The target was general stress protein CsbD from Sphingobacteriaceae.

Target sequence: MINFKIQSQDWPVLKLKLQRKYNHLTDEDLKFNEGQEEELLQRLAKRLHRKVDYVLFTLSKEMADLSSNRL

Starting nanobody, numbered sequentially along the chain: QVQLQESGGGLVQAGGSLRLSCTTSGRGFSILFASWFRQAPGEEREFVGAISGSGDSTYYADSVKGRFTISRDNAKNTFYLQMNSLKTEDTAVYYCAAVGIDIDSGGYLKTYWGQGTQVTVSS

Folding the sequences together gives this model.
């Protein structure tokens, strides 16, 4: 059980990063509102054919890059 | 607030080894992943590797697999990057980052960065 939240203001940038990395993900695959973090993880795990742990790592990695030296 | 501090950078010969440390301090933050990134002059910052807060999972960029190892010491609140078989293309500023749950902000994911440590690999 994953117990974390993604801020609504961070999601648009994170979504774009995920779509660029996995260009087959659609806007529907990437639907998200605050509180839907578990649903997002499970849906992405299914779409990417990966374990939830890998999806969590991927989100964490892109979140780290989100707050680096981007303008 | 959470602070990260890298140490252990320096000058090393190609083929050599170096170990970087990242010490975390502060409270109200539960680490999901501790990561190492690096940035060479004129290049974008690139992912090097990550270790889960539990230590059970590690991930590495293809360019460093088999040469670099991430480990942790929870008693010291410290994460390590052991770099073996160093190449001149490993020359960069290495950054420690922690992504985790910020309890003070209601459980949102947040990222904290260290200031960076220079690693220079000479031929």

All structures here were predicted, and each binding outcome was computed from the modelled interface rather than measured.

The first mutant, L32F, put an aromatic ring in place of the nanobody's Leu32, a CDR1 residue that lay against target Leu56. Computed binding went down sharply relative to the starting design, which remained the incumbent. No reliable complex emerged, so the contacts of Phe32 could not be assigned. The rigid ring may have been too bulky for the space beside the target helix.

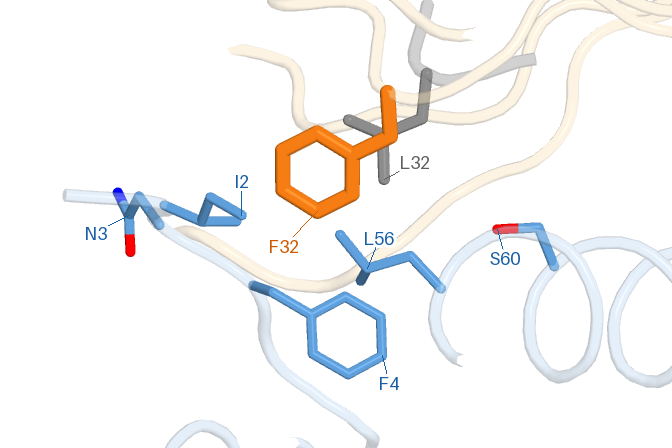
The L32F site, with the old side chain in gray, the new one in orange, and target Ile2, Asn3, Phe4, Leu56 and Ser60 in blue. These views use one predicted model apiece and draw its polar contacts as dashes; only those that persist from model to model count as bonds in the text.

In CDR2, Y59W enlarged a tyrosine that rested on target Tyr54 and Phe57. This mutant was predicted to bind far worse, and its placement on the target was uncertain. Aromatic character alone was apparently insufficient: the wider indole may have fitted poorly against the two target rings, and it also lacked the tyrosine hydroxyl.

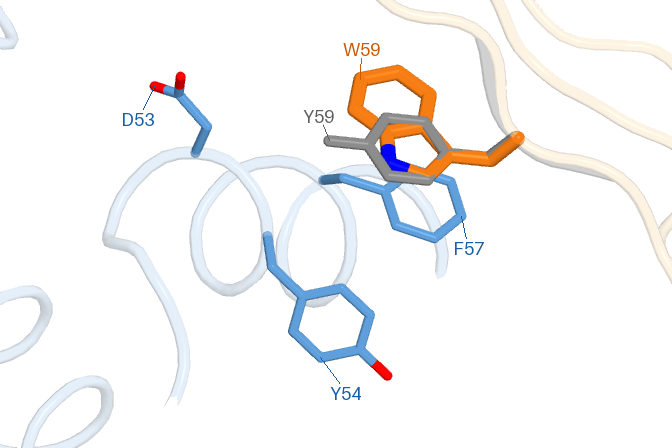
Y59W laid onto the incumbent's pose, beside target Asp53, Tyr54 and Phe57.

The mutation I101L exchanged one isomer for another in CDR3, where Ile101 touched target Phe4. A large fall in computed binding followed, with no dependable pose to inspect. Leucine branches one carbon farther from the backbone than isoleucine, so the result suggested that shape mattered here, beyond simple hydrophobicity.

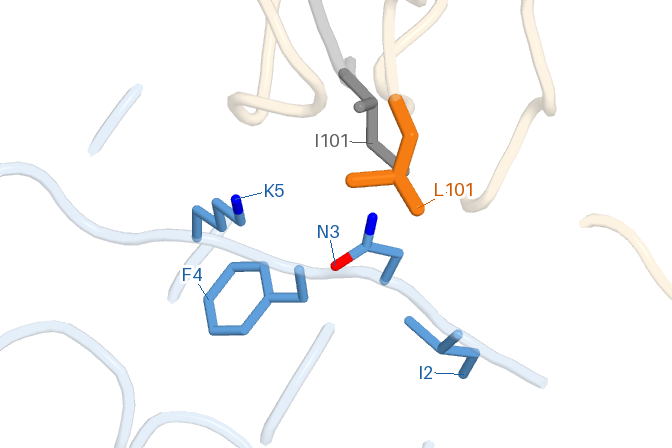
I101L with target Ile2, Asn3, Phe4 and Lys5.

Next, L109V shortened a CDR3 side chain that contacted target Phe4 and Met63, while its backbone formed a hydrogen bond with that of target Lys5. Predicted binding was much worse, and the model gave no trustworthy arrangement of the chains. Valine may have lacked the reach to span both hydrophobic partners, or its branch near the backbone may have crowded them.

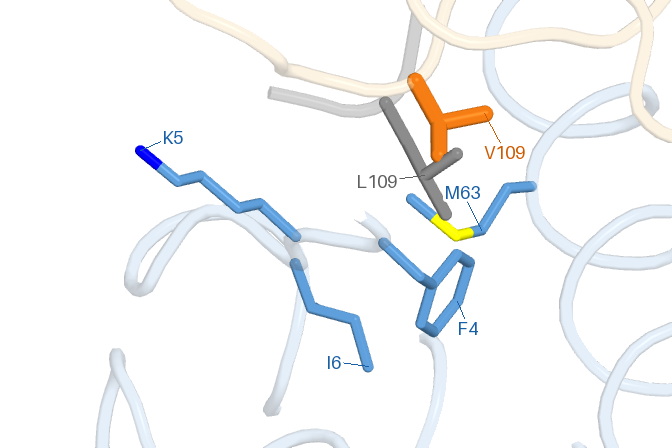
L109V among target Phe4, Lys5, Ile6 and Met63.

The neighbouring binder residue, Tyr108, lay across target Lys5, Ile6, Gln7 and Glu34 and was hydrogen-bonded to Glu34. With Y108Q, computed binding dropped steeply. The new contacts could not be established, but glutamine, although able to form hydrogen bonds, probably could not replace the broad packing surface of the ring.

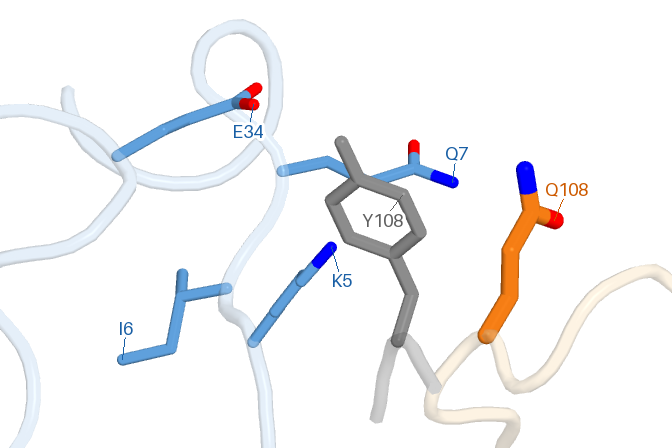
Y108Q superimposed on the incumbent's pose, with target Lys5, Ile6, Gln7 and Glu34.

S57G removed the side chain of the binder's Ser57, a CDR2 residue with no consistent target contact. The mutant was predicted to bind much worse and could not be placed with confidence. The incumbent's contacts did not explain this loss, although glycine might have made the loop too flexible.

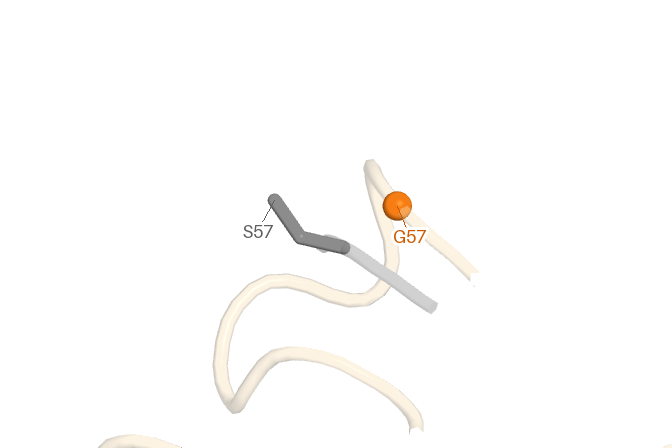
The S57G site, with no target residue near enough to be drawn.

Position 109 was varied again with L109I, which preserved the volume of the leucine touching target Phe4 and Met63. Computed binding went far down, leaving no reliable complex. Since isoleucine and valine both branch at the beta carbon, their shared outcome pointed to leucine's shape as a likelier requirement than size alone.

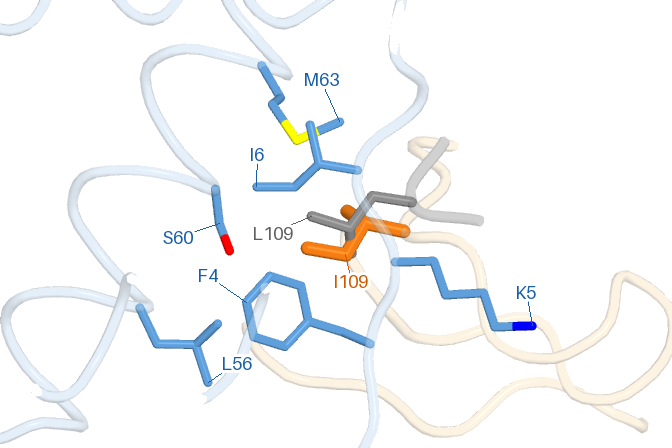
L109I with target Phe4, Lys5, Ile6, Leu56, Ser60 and Met63.

A50L added three carbons to a CDR2 alanine that sat against target Phe57. The prediction was for much poorer binding, with the pose unresolved. In the incumbent, binder Phe33, Phe47 and Tyr59 also surrounded that target ring, so a leucine probably overfilled the space left for it.

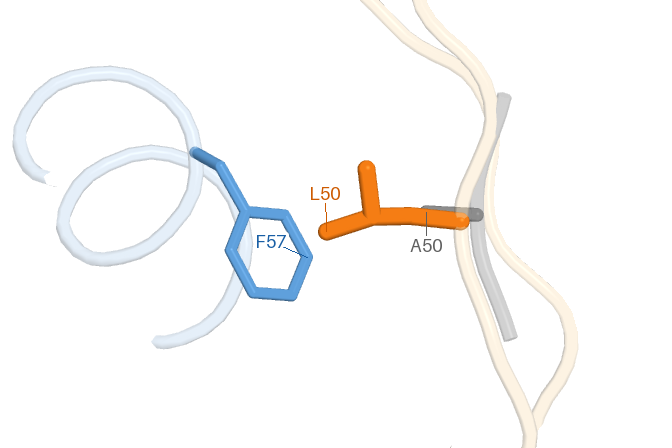
A50L overlaid on the incumbent's pose, next to target Phe57.

The mutation G107D gave an acidic side chain to a CDR3 glycine whose backbone was hydrogen-bonded to the backbone of target Lys5. Computed binding was essentially unchanged, and the starting design stayed the incumbent. Asp107 kept that bond and added no other contact, suggesting that the position had room for a side chain but gained little from a carboxylate.

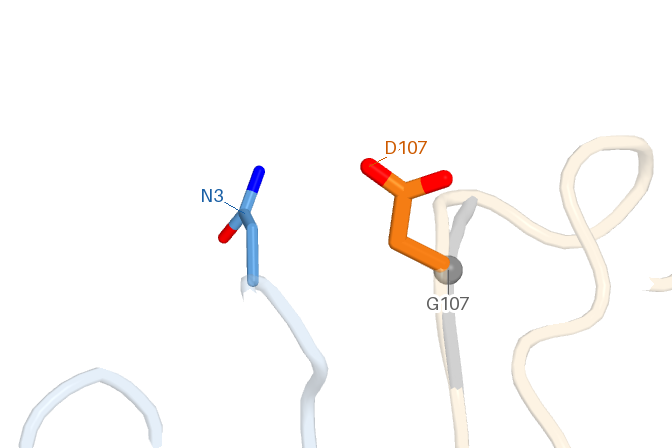
G107D beside target Asn3.

Y108H substituted a smaller ring for the tyrosine that covered target Lys5, Ile6 and Gln7 and bonded to Glu34. This mutant was predicted to bind far worse, and no convincing pose was obtained. Taken with Y108Q, the result implied that tyrosine's large face, the reach of its hydroxyl, or both were needed.

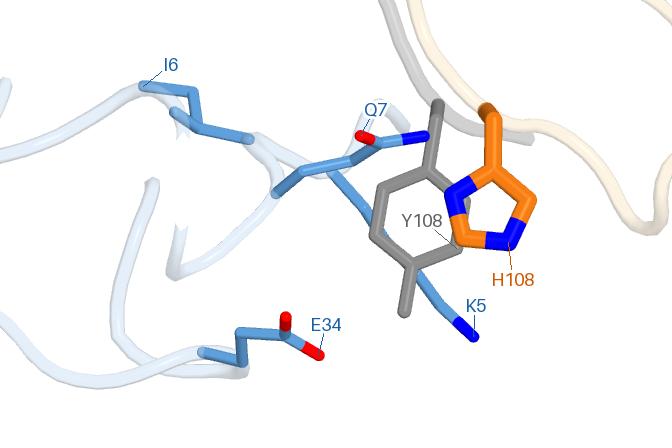
Y108H placed on the incumbent's pose, with target Lys5, Ile6, Gln7 and Glu34.

With I101N, a polar amide replaced the binder isoleucine next to target Phe4. Computed binding fell heavily, and the contacts of Asn101 remained uncertain. Neither asparagine nor leucine had substituted for isoleucine, consistent with a preference for a hydrophobic side chain branched at the beta carbon.

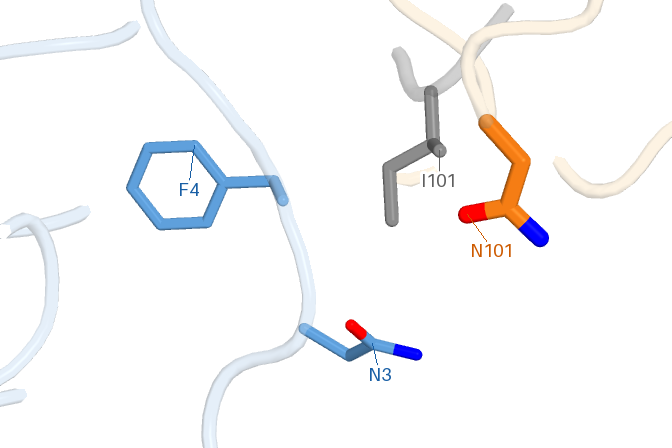
I101N laid onto the incumbent's pose, near target Asn3 and Phe4.

G107N placed a neutral amide on the glycine that paired with the backbone of target Lys5. Computed binding went up, and this mutant became the incumbent. Asn107 retained the Lys5 bond and added a hydrogen bond to the backbone of target Asn3. An asparagine side chain can donate a hydrogen bond, whereas the similarly sized aspartate normally cannot, which plausibly accounted for their different outcomes.

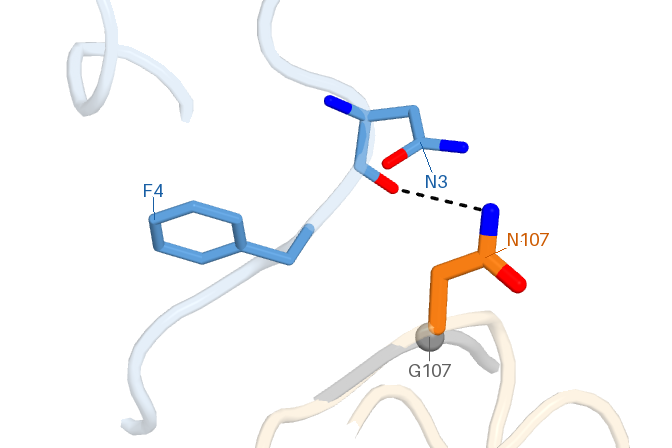
G107N with target Asn3 and Phe4.

On the G107N background, T111P introduced proline at a CDR3 position where threonine touched target Ala64. The double mutant was predicted to bind better and was carried forward. Pro111 lay against target Met63 instead, and binder Val99 also gained contact with Met63. Proline's ring restricts the backbone and may have steadied the loop while presenting a nonpolar surface to the helix.

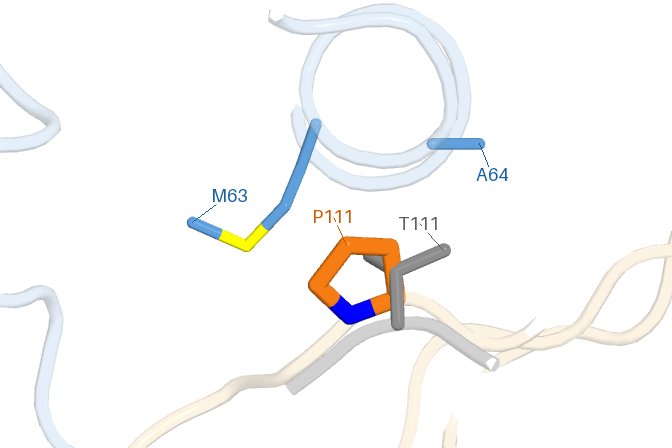
T111P beside target Met63 and Ala64.

G100I was then added to G107N/T111P, replacing a CDR3 glycine that had no persistent contact with the target. Computed binding rose, making the triple mutant the incumbent. Ile100 made no steady target contact either, but binder Leu32 now reached target Phe4. The benefit was presumably indirect, perhaps arising from a stiffer CDR3 or altered packing between the loops.

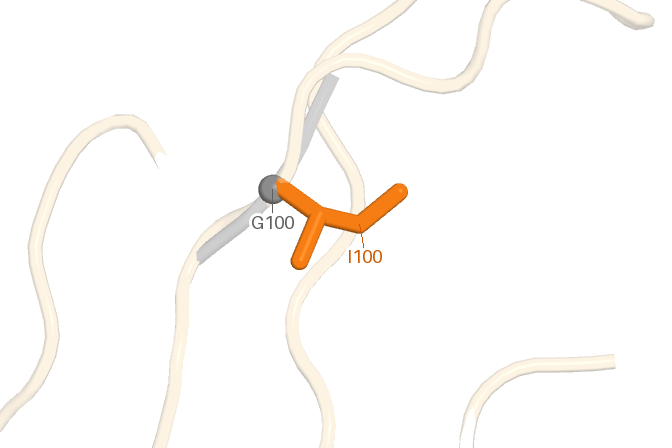
The G100I site, where no target residue lies close enough to be shown.

In this incumbent, F33I exchanged an aromatic CDR1 side chain for an aliphatic one, at a position contacting target Leu56, Phe57 and Ser60. Predicted binding worsened greatly, and the mutation was not retained. No secure pose was available, but the shorter isoleucine probably could not cover the same stretch of helix.

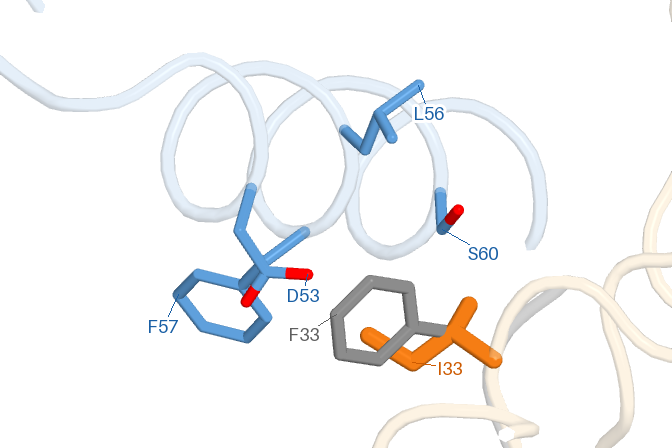
F33I superimposed on the incumbent's pose, with target Asp53, Leu56, Phe57 and Ser60.

F33R put a long, positively charged side chain where the same phenylalanine met target Leu56, Phe57 and Ser60. Computed binding went down by a wide margin, and the bound arrangement was uncertain. Burying a charge on this largely nonpolar patch would be costly, though the loss with isoleucine as well suggested that the ring itself mattered.

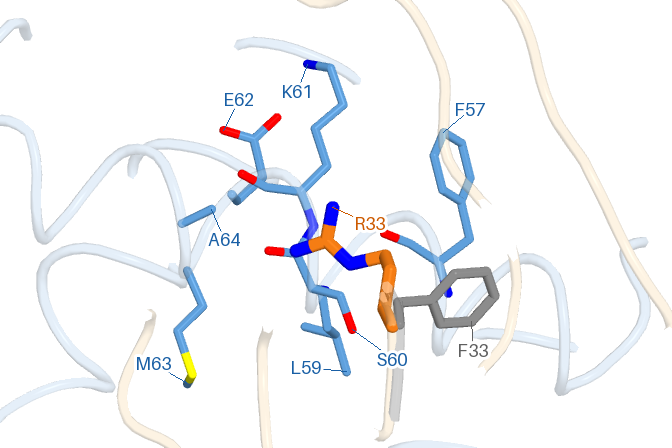
F33R overlaid on the incumbent's pose, with target Phe57 and residues Leu59 through Ala64.

The best design of the series was G100I/G107N/T111P. It was predicted to bind far better than the starting nanobody, although its interface was modelled with only moderate confidence.

Final sequence: QVQLQESGGGLVQAGGSLRLSCTTSGRGFSILFASWFRQAPGEEREFVGAISGSGDSTYYADSVKGRFTISRDNAKNTFYLQMNSLKTEDTAVYYCAAVIIDIDSGNYLKPYWGQGTQVTVSS

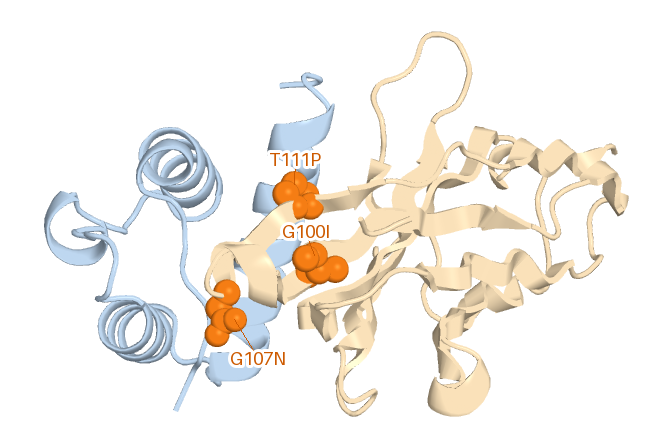
The final complex, with the target in pale blue, the binder in pale orange and the side chains of G100I/G107N/T111P as orange spheres.

Overall, the predictions favored a binder that engaged two parts of CsbD. Along the target loop from Asn3 to Gln7, binder positions 107 and 109 formed backbone hydrogen bonds with target Lys5. The preferred binder side chains were an amide at 107 to reach the backbone of target Asn3, tyrosine at 108 to cover the loop and bond to target Glu34, isoleucine at 101 against target Phe4, and leucine at 109 to bridge target Phe4 and Met63. Leucine was also preferred to phenylalanine at binder position 32.

On the target's helical surface, the predictions favored enclosing Phe57 with the binder's aromatic Phe33 and Tyr59 and a small Ala50, with binder Pro111 against target Met63. Framework Phe37, Phe47 and Trp113 also contacted this surface but were not varied. Isoleucine at binder position 100 and serine at 57 were each favored over glycine, and in the final model Ser57 and Tyr59 both hydrogen-bonded to target Asp53. The changes to avoid, judged by computed binding, were added bulk at binder positions 32, 50 and 59, loss of the six-membered rings at 33 and 108, polarity at 101, and even seemingly conservative shifts of branching at 101 and 109.